How do you grip a surface where greasy side chains, charged groups and bare backbone lie side by side? Each calls for a different partner, and burying a polar group without one costs energy. That is the problem a nanobody faces on the strands and loops of a fibronectin type-III domain-containing protein from Geodia barretti.

The target: MFVSGIVTNIRLSSCNVLLWDTPRDGGKCISEYKVRLYNGRTYGSSDQRSIVSVRGRNMTINWIPSTGTVSINVRAKNGVGLAKAWSSTFHLLSEALSCDITEGLAANSTL

The starting nanobody: QVQLQESGGGLVQAGGSLRLSCAASGNLYSLKQLGWYRQAPGKEREFVAAISNRGITDYADSVKGRFTISRDNAKNTVYLQMNSLKPEDTAVYYCASLIRGYWGQGTQVTVSS

Predicted complex (target, then binder):
């Protein structure tokens, strides 16, 4: 039995819902995910940060560090322990977390 | 899904300029925020610049004032104008769909001293 694999493919499934792919479980069921959110591009470079645990492969984001860039990593945990590393960093402009989608979106998008 | 194709990389002298282009396609939500990352040999990929479909921008501190991101929404093309280039800017530059966390294959930028 091994720790689970590294989480991949972090994305927004809707304006404030974070989603990722389930990694391999290492021979034991994944019991939770650690999700960290922070301002800036390096974890710990500012006090604006949060770590939460969730049981599924999604979560509703209800904490936003500040305007500008929000950075996010996810790490799975199974009965053996935490995955060997955090996911690659997922970066967003904080406005992506607003559900108020207006003007420019419709004008020039490829559909 | 999302398709991202970078172009415009090359070799340039320090102090020079270069303009990168990124042709992007995908669904409406995936194209809401586009941007540029870069990765130098032996270093982690780092954020360079982002632009929303509304024209809101953000830049890494190391490039602010020298690089300008812009976007032609009619063509779904994002540009990175790089001025006052330094050897430290040498990297593979990747176009990215920020909301989906996906980026293309990259274009090499090399700045000689």

Every structure and every effect on binding here comes from computation, not experiment. Numbering runs sequentially along each chain, not by an antibody scheme. Substitutions are always in the binder, and each variant is built on and compared with the template, the best design so far.

In the starting template, Ile99 in CDR3 packs against target Leu12 and Ala96. It and Arg100 both hydrogen-bond to the Leu12 backbone, while Asn53 in CDR2 has no steady partner. Does Asn53Tyr+Ile99Val+Arg100Val make a weaker binder?

Prediction: Yes, weaker. No reliable bound arrangement emerges, so contacts cannot explain the loss.

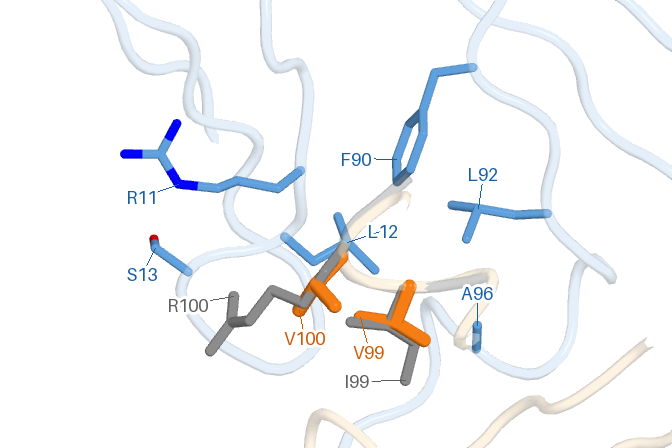
Ile99Val and Arg100Val near target Arg11, Leu12 and Leu92, with old side chains gray, new ones orange and target residues blue. In every panel, a dashed line is a polar contact in that particular model; the text goes by what most predictions agree on, which may be fewer bonds.

In CDR1, Leu28 rests on target Leu105, and Tyr29 on target Leu12 and Ser14. Is binding preserved when both change along with Ile99, in Leu28Asp+Tyr29Trp+Ile99Met?

Prediction: Preserved and greatly improved, making this the new template. Asp28 has no steady contact, and Trp29 covers Leu12 and Ser14. Met99 keeps the backbone bond and packing with Leu12 but trades target Ala96 for Leu92. Framework Tyr37 also gains a hydrogen bond to target His91. A broader ring and a flexible hydrophobic chain may fit this leucine patch better, though their contributions cannot be separated.

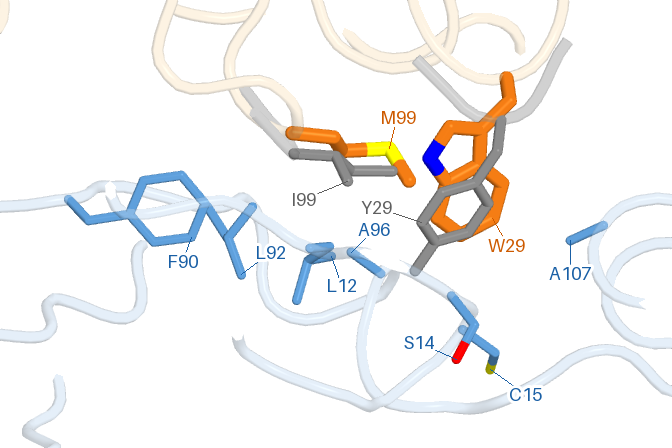
Tyr29Trp and Ile99Met beside target Leu12, Ser14 and Leu92.

In CDR3, Leu98 packs against target Leu92, Arg100 now just brushes target Arg11 and Leu12, and Gly101 grazes target Ile10 and Phe90. Is Leu98Thr+Arg100Thr+Gly101Glu better, worse or the same?

Prediction: Much worse, with no dependable model of the complex. Losing a leucine and adding a charge may suit these largely nonpolar neighbours poorly.

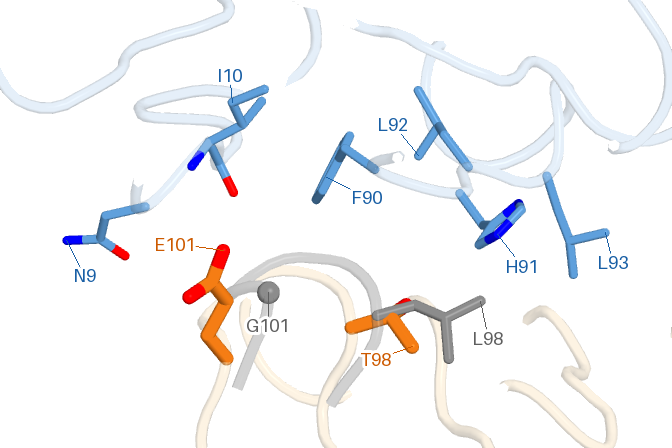
Leu98Thr and Gly101Glu near target Ile10, Phe90 and Leu92.

Gln33 in CDR1 lies against target Leu93 and hydrogen-bonds to its backbone, while Trp29 covers target Leu12 and Ser14. Is Trp29Leu+Gln33Val+Gly101Glu tolerated without loss of affinity?

Prediction: No, much affinity is lost, and the binder's placement is uncertain. Valine cannot make glutamine's side-chain hydrogen bond, and leucine offers less surface than tryptophan. Either could matter.

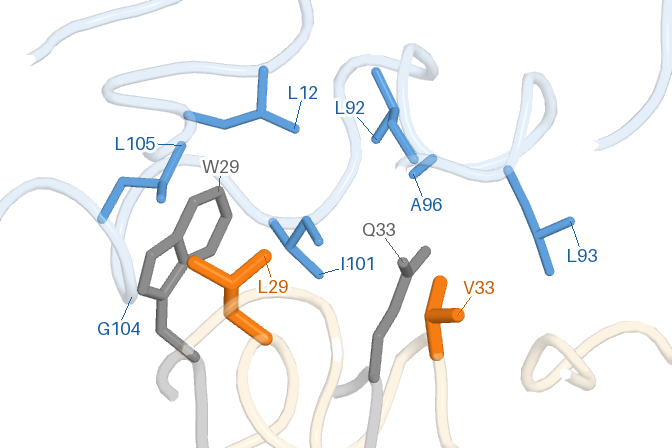
Trp29Leu and Gln33Val with target Leu12, Leu92 and Leu93.

Asp28 has no steady partner, Trp29 sits on target Leu12, and Arg100 makes only glancing contact. Does Asp28Leu+Trp29Tyr+Arg100Gly weaken binding?

Prediction: Yes, greatly. The binder shifts: Leu28 and Tyr29 meet target Ile101, Tyr29 also touches target Cys15, and Gly100 forms a backbone bond with Leu12. Other contacts appear too, but binder Tyr37, Phe47 and Ala50 lose their holds on target His91, Arg41 and Leu93, respectively. The gains apparently do not cover the losses.

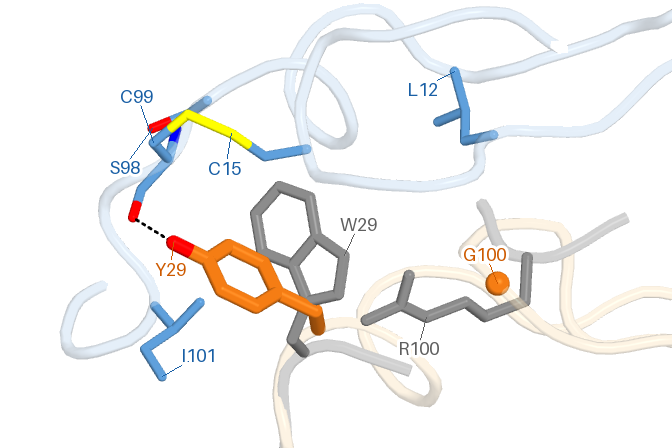
Trp29Tyr and Arg100Gly near target Leu12, Cys15 and Ile101, with the old binder laid onto the new pose.

Arg54 in CDR2 forms a salt bridge with target Glu95, while Trp29 and Met99 share target Leu12. Is binding preserved in Trp29Tyr+Arg54Lys+Met99Phe?

Prediction: No, it is sharply reduced, and no convincing complex forms. Lysine keeps the charge, but charge says nothing about reach, and a rigid phenyl ring may not fit where methionine does.

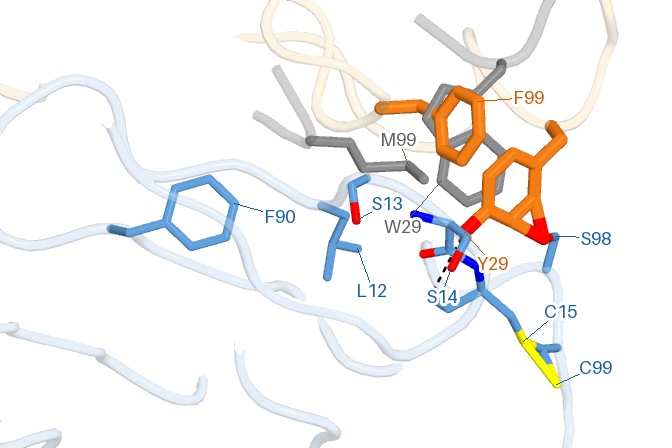
Trp29Tyr and Met99Phe near target Leu12, Ser14 and Phe90.

Ile56 in CDR2 only skims target Leu93 and Glu95, and Met99 spans target Leu12 and Leu92. Is Trp29Tyr+Ile56Val+Met99Ile better, worse or the same?

Prediction: Worse. Val56 packs against Glu95. Tyr29 hydrogen-bonds to the backbone of target Ser14 and Cys15 but leaves Leu12, and Ile99 swaps Leu92 for Ala96. Since Asp28 is still present, this hints that Trp29, Met99 or both contributed to the earlier gain.

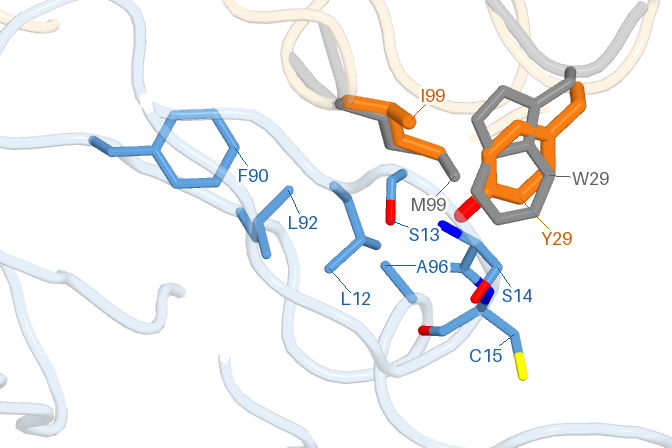
Met99Ile and Trp29Tyr among target Leu12, Ser14, Leu92 and Ala96.

Ser52 in CDR2 hydrogen-bonds to target Glu95, while Ile56 and Arg100 touch the target lightly. Is Ser52Val+Ile56Phe+Arg100Tyr tolerated without loss of affinity?

Prediction: No, affinity falls steeply, and the binding mode is unresolved. Removing the hydroxyl may leave Glu95 short of a polar partner.

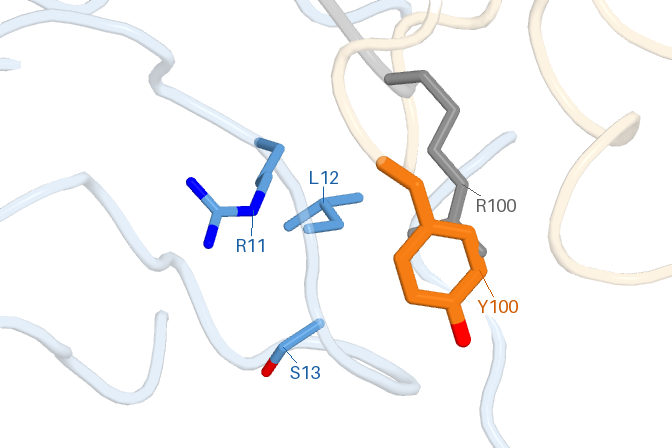
Arg100Tyr beside target Arg11, Leu12 and Ser13.

Trp29 packs on target Leu12 and Ser14, whereas Ile56 and Arg100 remain marginal contacts. Does Trp29Gln+Ile56Gly+Arg100Ile make a weaker binder?

Prediction: Yes, far weaker, with no trustworthy placement. Polar glutamine is probably a poor substitute for a ring lying on leucine.

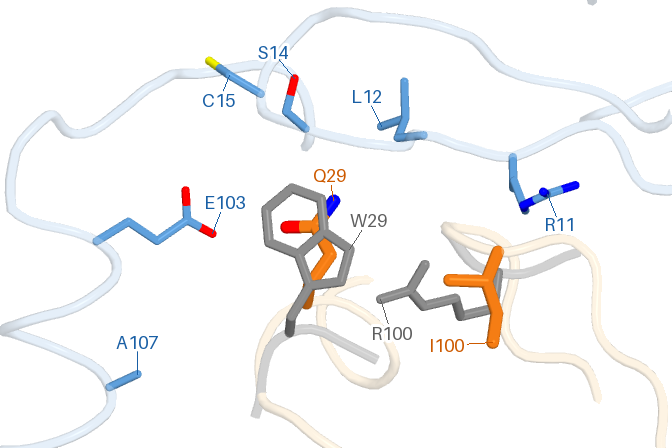
Trp29Gln and Arg100Ile near target Arg11, Leu12 and Ser14.

Lys32 in CDR1 pairs with the negative charge of target Glu103, while Ile56 and Gly101 only graze the surface. Is binding preserved in Lys32Tyr+Ile56Tyr+Gly101Tyr?

Prediction: No, it is greatly reduced, and the model cannot settle on a complex. The salt bridge is no longer possible, and the added rings may crowd the interface.

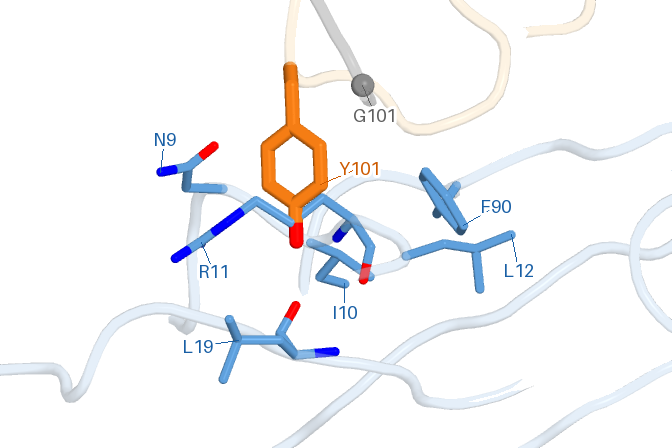
Gly101Tyr near target Ile10, Arg11 and Phe90, with the variant laid onto the earlier design's pose.

Ile51 in CDR2 brushes target Leu93, and Trp29 and Arg100 lie by target Leu12. Is Trp29Gln+Ile51Phe+Arg100Phe better, worse or the same?

Prediction: Much worse, again without a credible complex. New rings elsewhere do not appear to make up for the one removed at position 29.

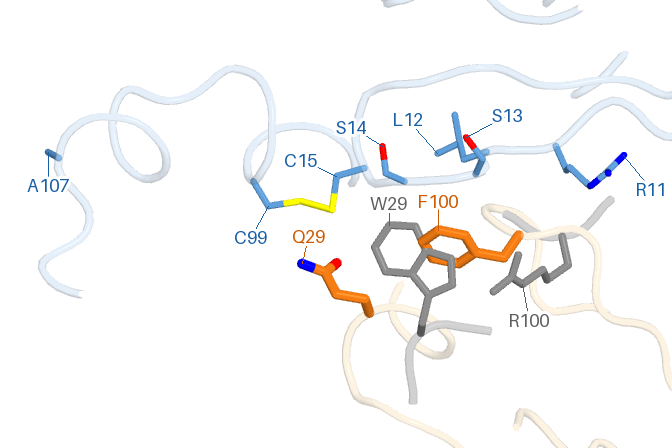
Arg100Phe and Trp29Gln near target Arg11, Leu12 and Ser14.

Thr57 in CDR2 has no steady partner, Ile56 skims target Leu93 and Glu95, and Gly101 grazes target Ile10 and Phe90. Is Ile56Val+Thr57Met+Gly101Gln tolerated without loss of affinity?

Prediction: Yes, and affinity even improves, so this becomes the template. Val56 packs against Glu95, Met57 brushes Leu93, and Gln101 lies against target Arg11 and Phe90. The binder shifts, losing Tyr37's bond to target His91. In exchange, Trp29 reaches target Ser13, and Lys32 and Asn53 hydrogen-bond to the backbone of target Asp100 and Glu103, respectively. Neutral glutamine may suit its mixed surroundings, but Val56 also appeared in a losing variant, and no substitution can take sole credit.

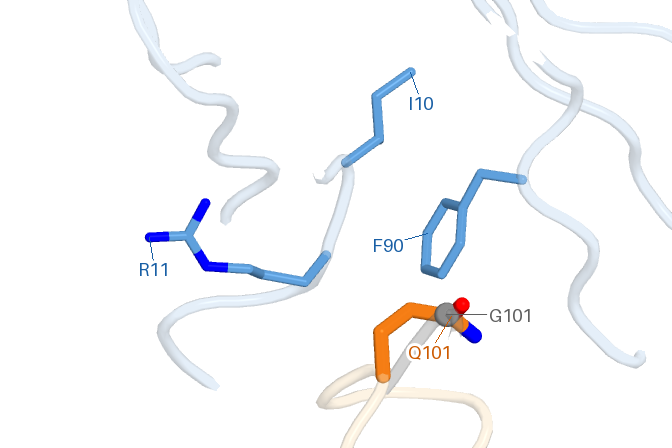
Gly101Gln beside target Ile10, Arg11 and Phe90.

In CDR1, Asn27 and Asp28 now lightly touch target Ile101, and Leu31 has no steady contact. Does Asn27His+Asp28Ser+Leu31Phe weaken binding?

Prediction: Yes, greatly. None of the new residues engages the target, yet the binder moves. Lys32 gains a salt bridge to target Glu103, and Ser52 and Arg54 pack on target Glu95. However, the bonds from Lys32 and Asn53 to the target backbone vanish, as does Gln101's contact with target Arg11. These CDR1 positions may help by shaping the loop.

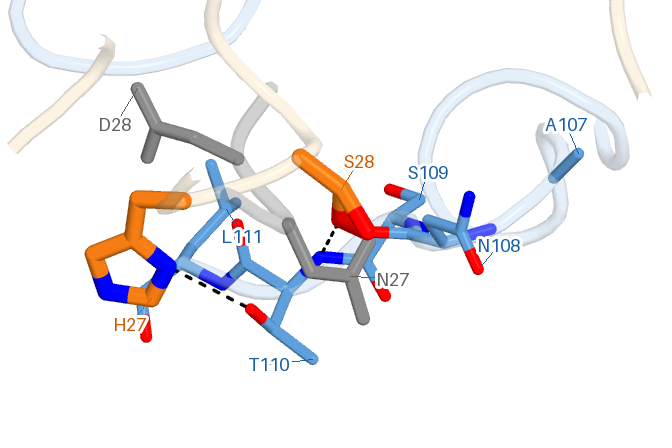
Asn27His and Asp28Ser near target Ala107, Asn108 and Leu111, with the old binder laid onto the new pose.

Ser52 hydrogen-bonds to target Glu95, Arg54 now forms its salt bridge with target Glu103, and Gly26 in CDR1 has no steady partner. Is binding preserved in Gly26Asn+Ser52Tyr+Arg54Asn?

Prediction: No, it drops sharply, leaving no reliable structure. Tyrosine may be too large for serine's place, and asparagine cannot supply arginine's charge.

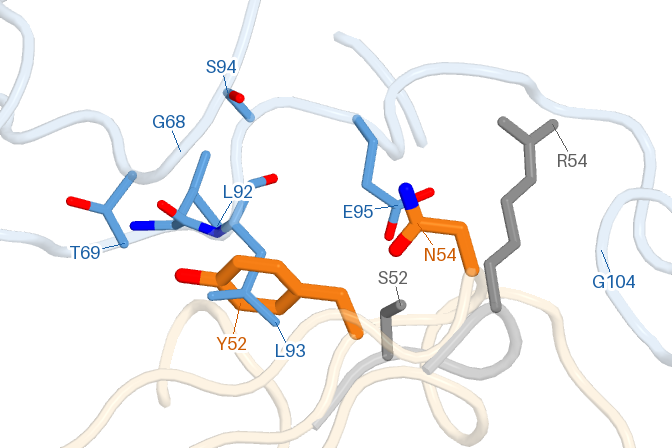
Ser52Tyr and Arg54Asn near target Leu93, Glu95 and Gly104, with the variant laid onto the earlier design's pose.

Trp29 covers target Leu12 through Cys15, and Met99 spans target Leu12 and Leu92. Asn53 bonds to the backbone of target Glu103 and packs on Gly104 and Leu105. Is Trp29Tyr+Asn53Arg+Met99Val better, worse or the same?

Prediction: Much worse. Val99 retains methionine's partners, and Tyr29 loses target Ser13 but adds bonds to the Ser14 and Cys15 backbone. Arg53 finds no steady contact, despite the acid nearby. The binder shifts, parting Lys32 from target Asp100 and Gln101 from target Arg11. Losing hold of the target's loop may be the main cost.

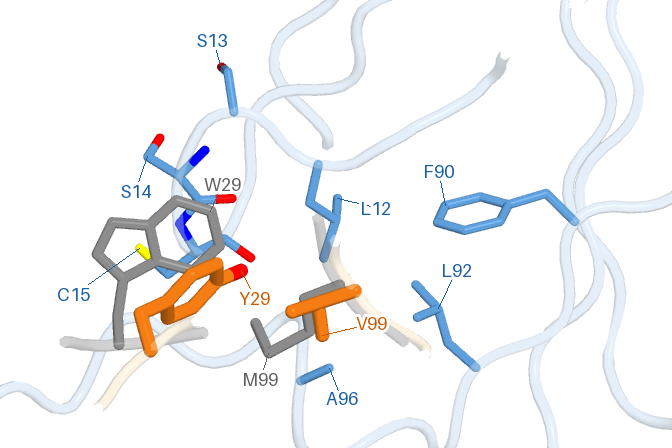
Trp29Tyr and Met99Val among target Leu12, Ser14, Cys15 and Leu92.

Lys32 and Asn53 hold the backbone of target Asp100 and Glu103, while Leu98 lightly touches target Phe90, His91 and Leu92. Is Lys32Arg+Asn53Leu+Leu98Asn tolerated without loss of affinity?

Prediction: No, the loss is large, and the binder has no convincing position. Leucine's side chain cannot hydrogen-bond, and arginine may not reproduce lysine's geometry.

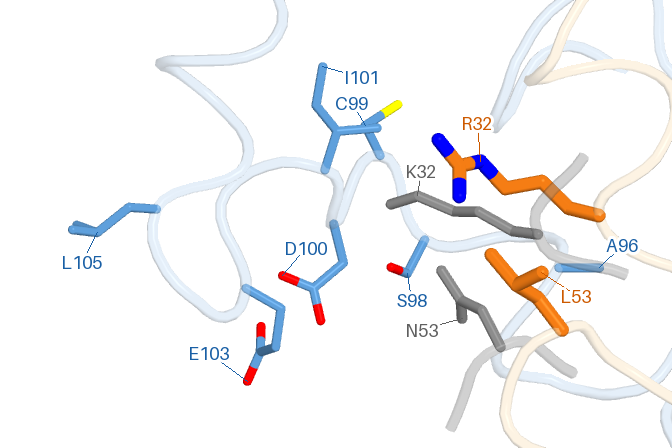
Lys32Arg and Asn53Leu near target Asp100, Glu103 and Leu105.

The best design overall carries Leu28Asp+Tyr29Trp+Ile56Val+Thr57Met+Ile99Met+Gly101Gln. It is predicted to bind far better than the start, with moderate confidence in its modelled interface.

Its sequence: QVQLQESGGGLVQAGGSLRLSCAASGNDWSLKQLGWYRQAPGKEREFVAAISNRGVMDYADSVKGRFTISRDNAKNTVYLQMNSLKPEDTAVYYCASLMRQYWGQGTQVTVSS

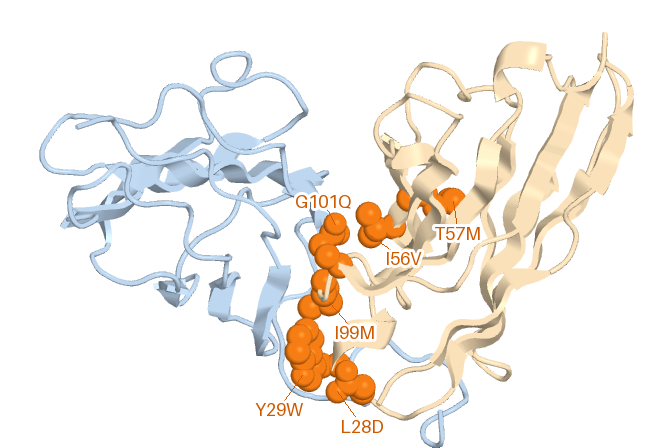
The whole final complex, with the target pale blue, the binder pale orange and side chains that differ from the start as orange spheres.

What does this target want? The predictions favor nonpolar cover for target Leu12 and Leu92: a broad tryptophan at binder position 29 and a flexible methionine at 99, whose backbone also bonds to Leu12. Binder Gln33 and Ala50 hold target Leu93, and neutral Gln101 lies against target Arg11 and Phe90.

Around that core, they favor well-placed polar partners. Binder Lys32 and Asn53 bond to the target's loop backbone, small Ser52 and Val56 meet target Glu95, and Arg54 and Asp58 form salt bridges with target Glu103 and Arg41, respectively.

The predictions discourage replacing Trp29, adding aromatic bulk to CDR2, or treating lightly touching residues such as Asp28 and Arg100 as free to change. Because substitutions always came in groups, these lessons are firmer for combinations than for any single position.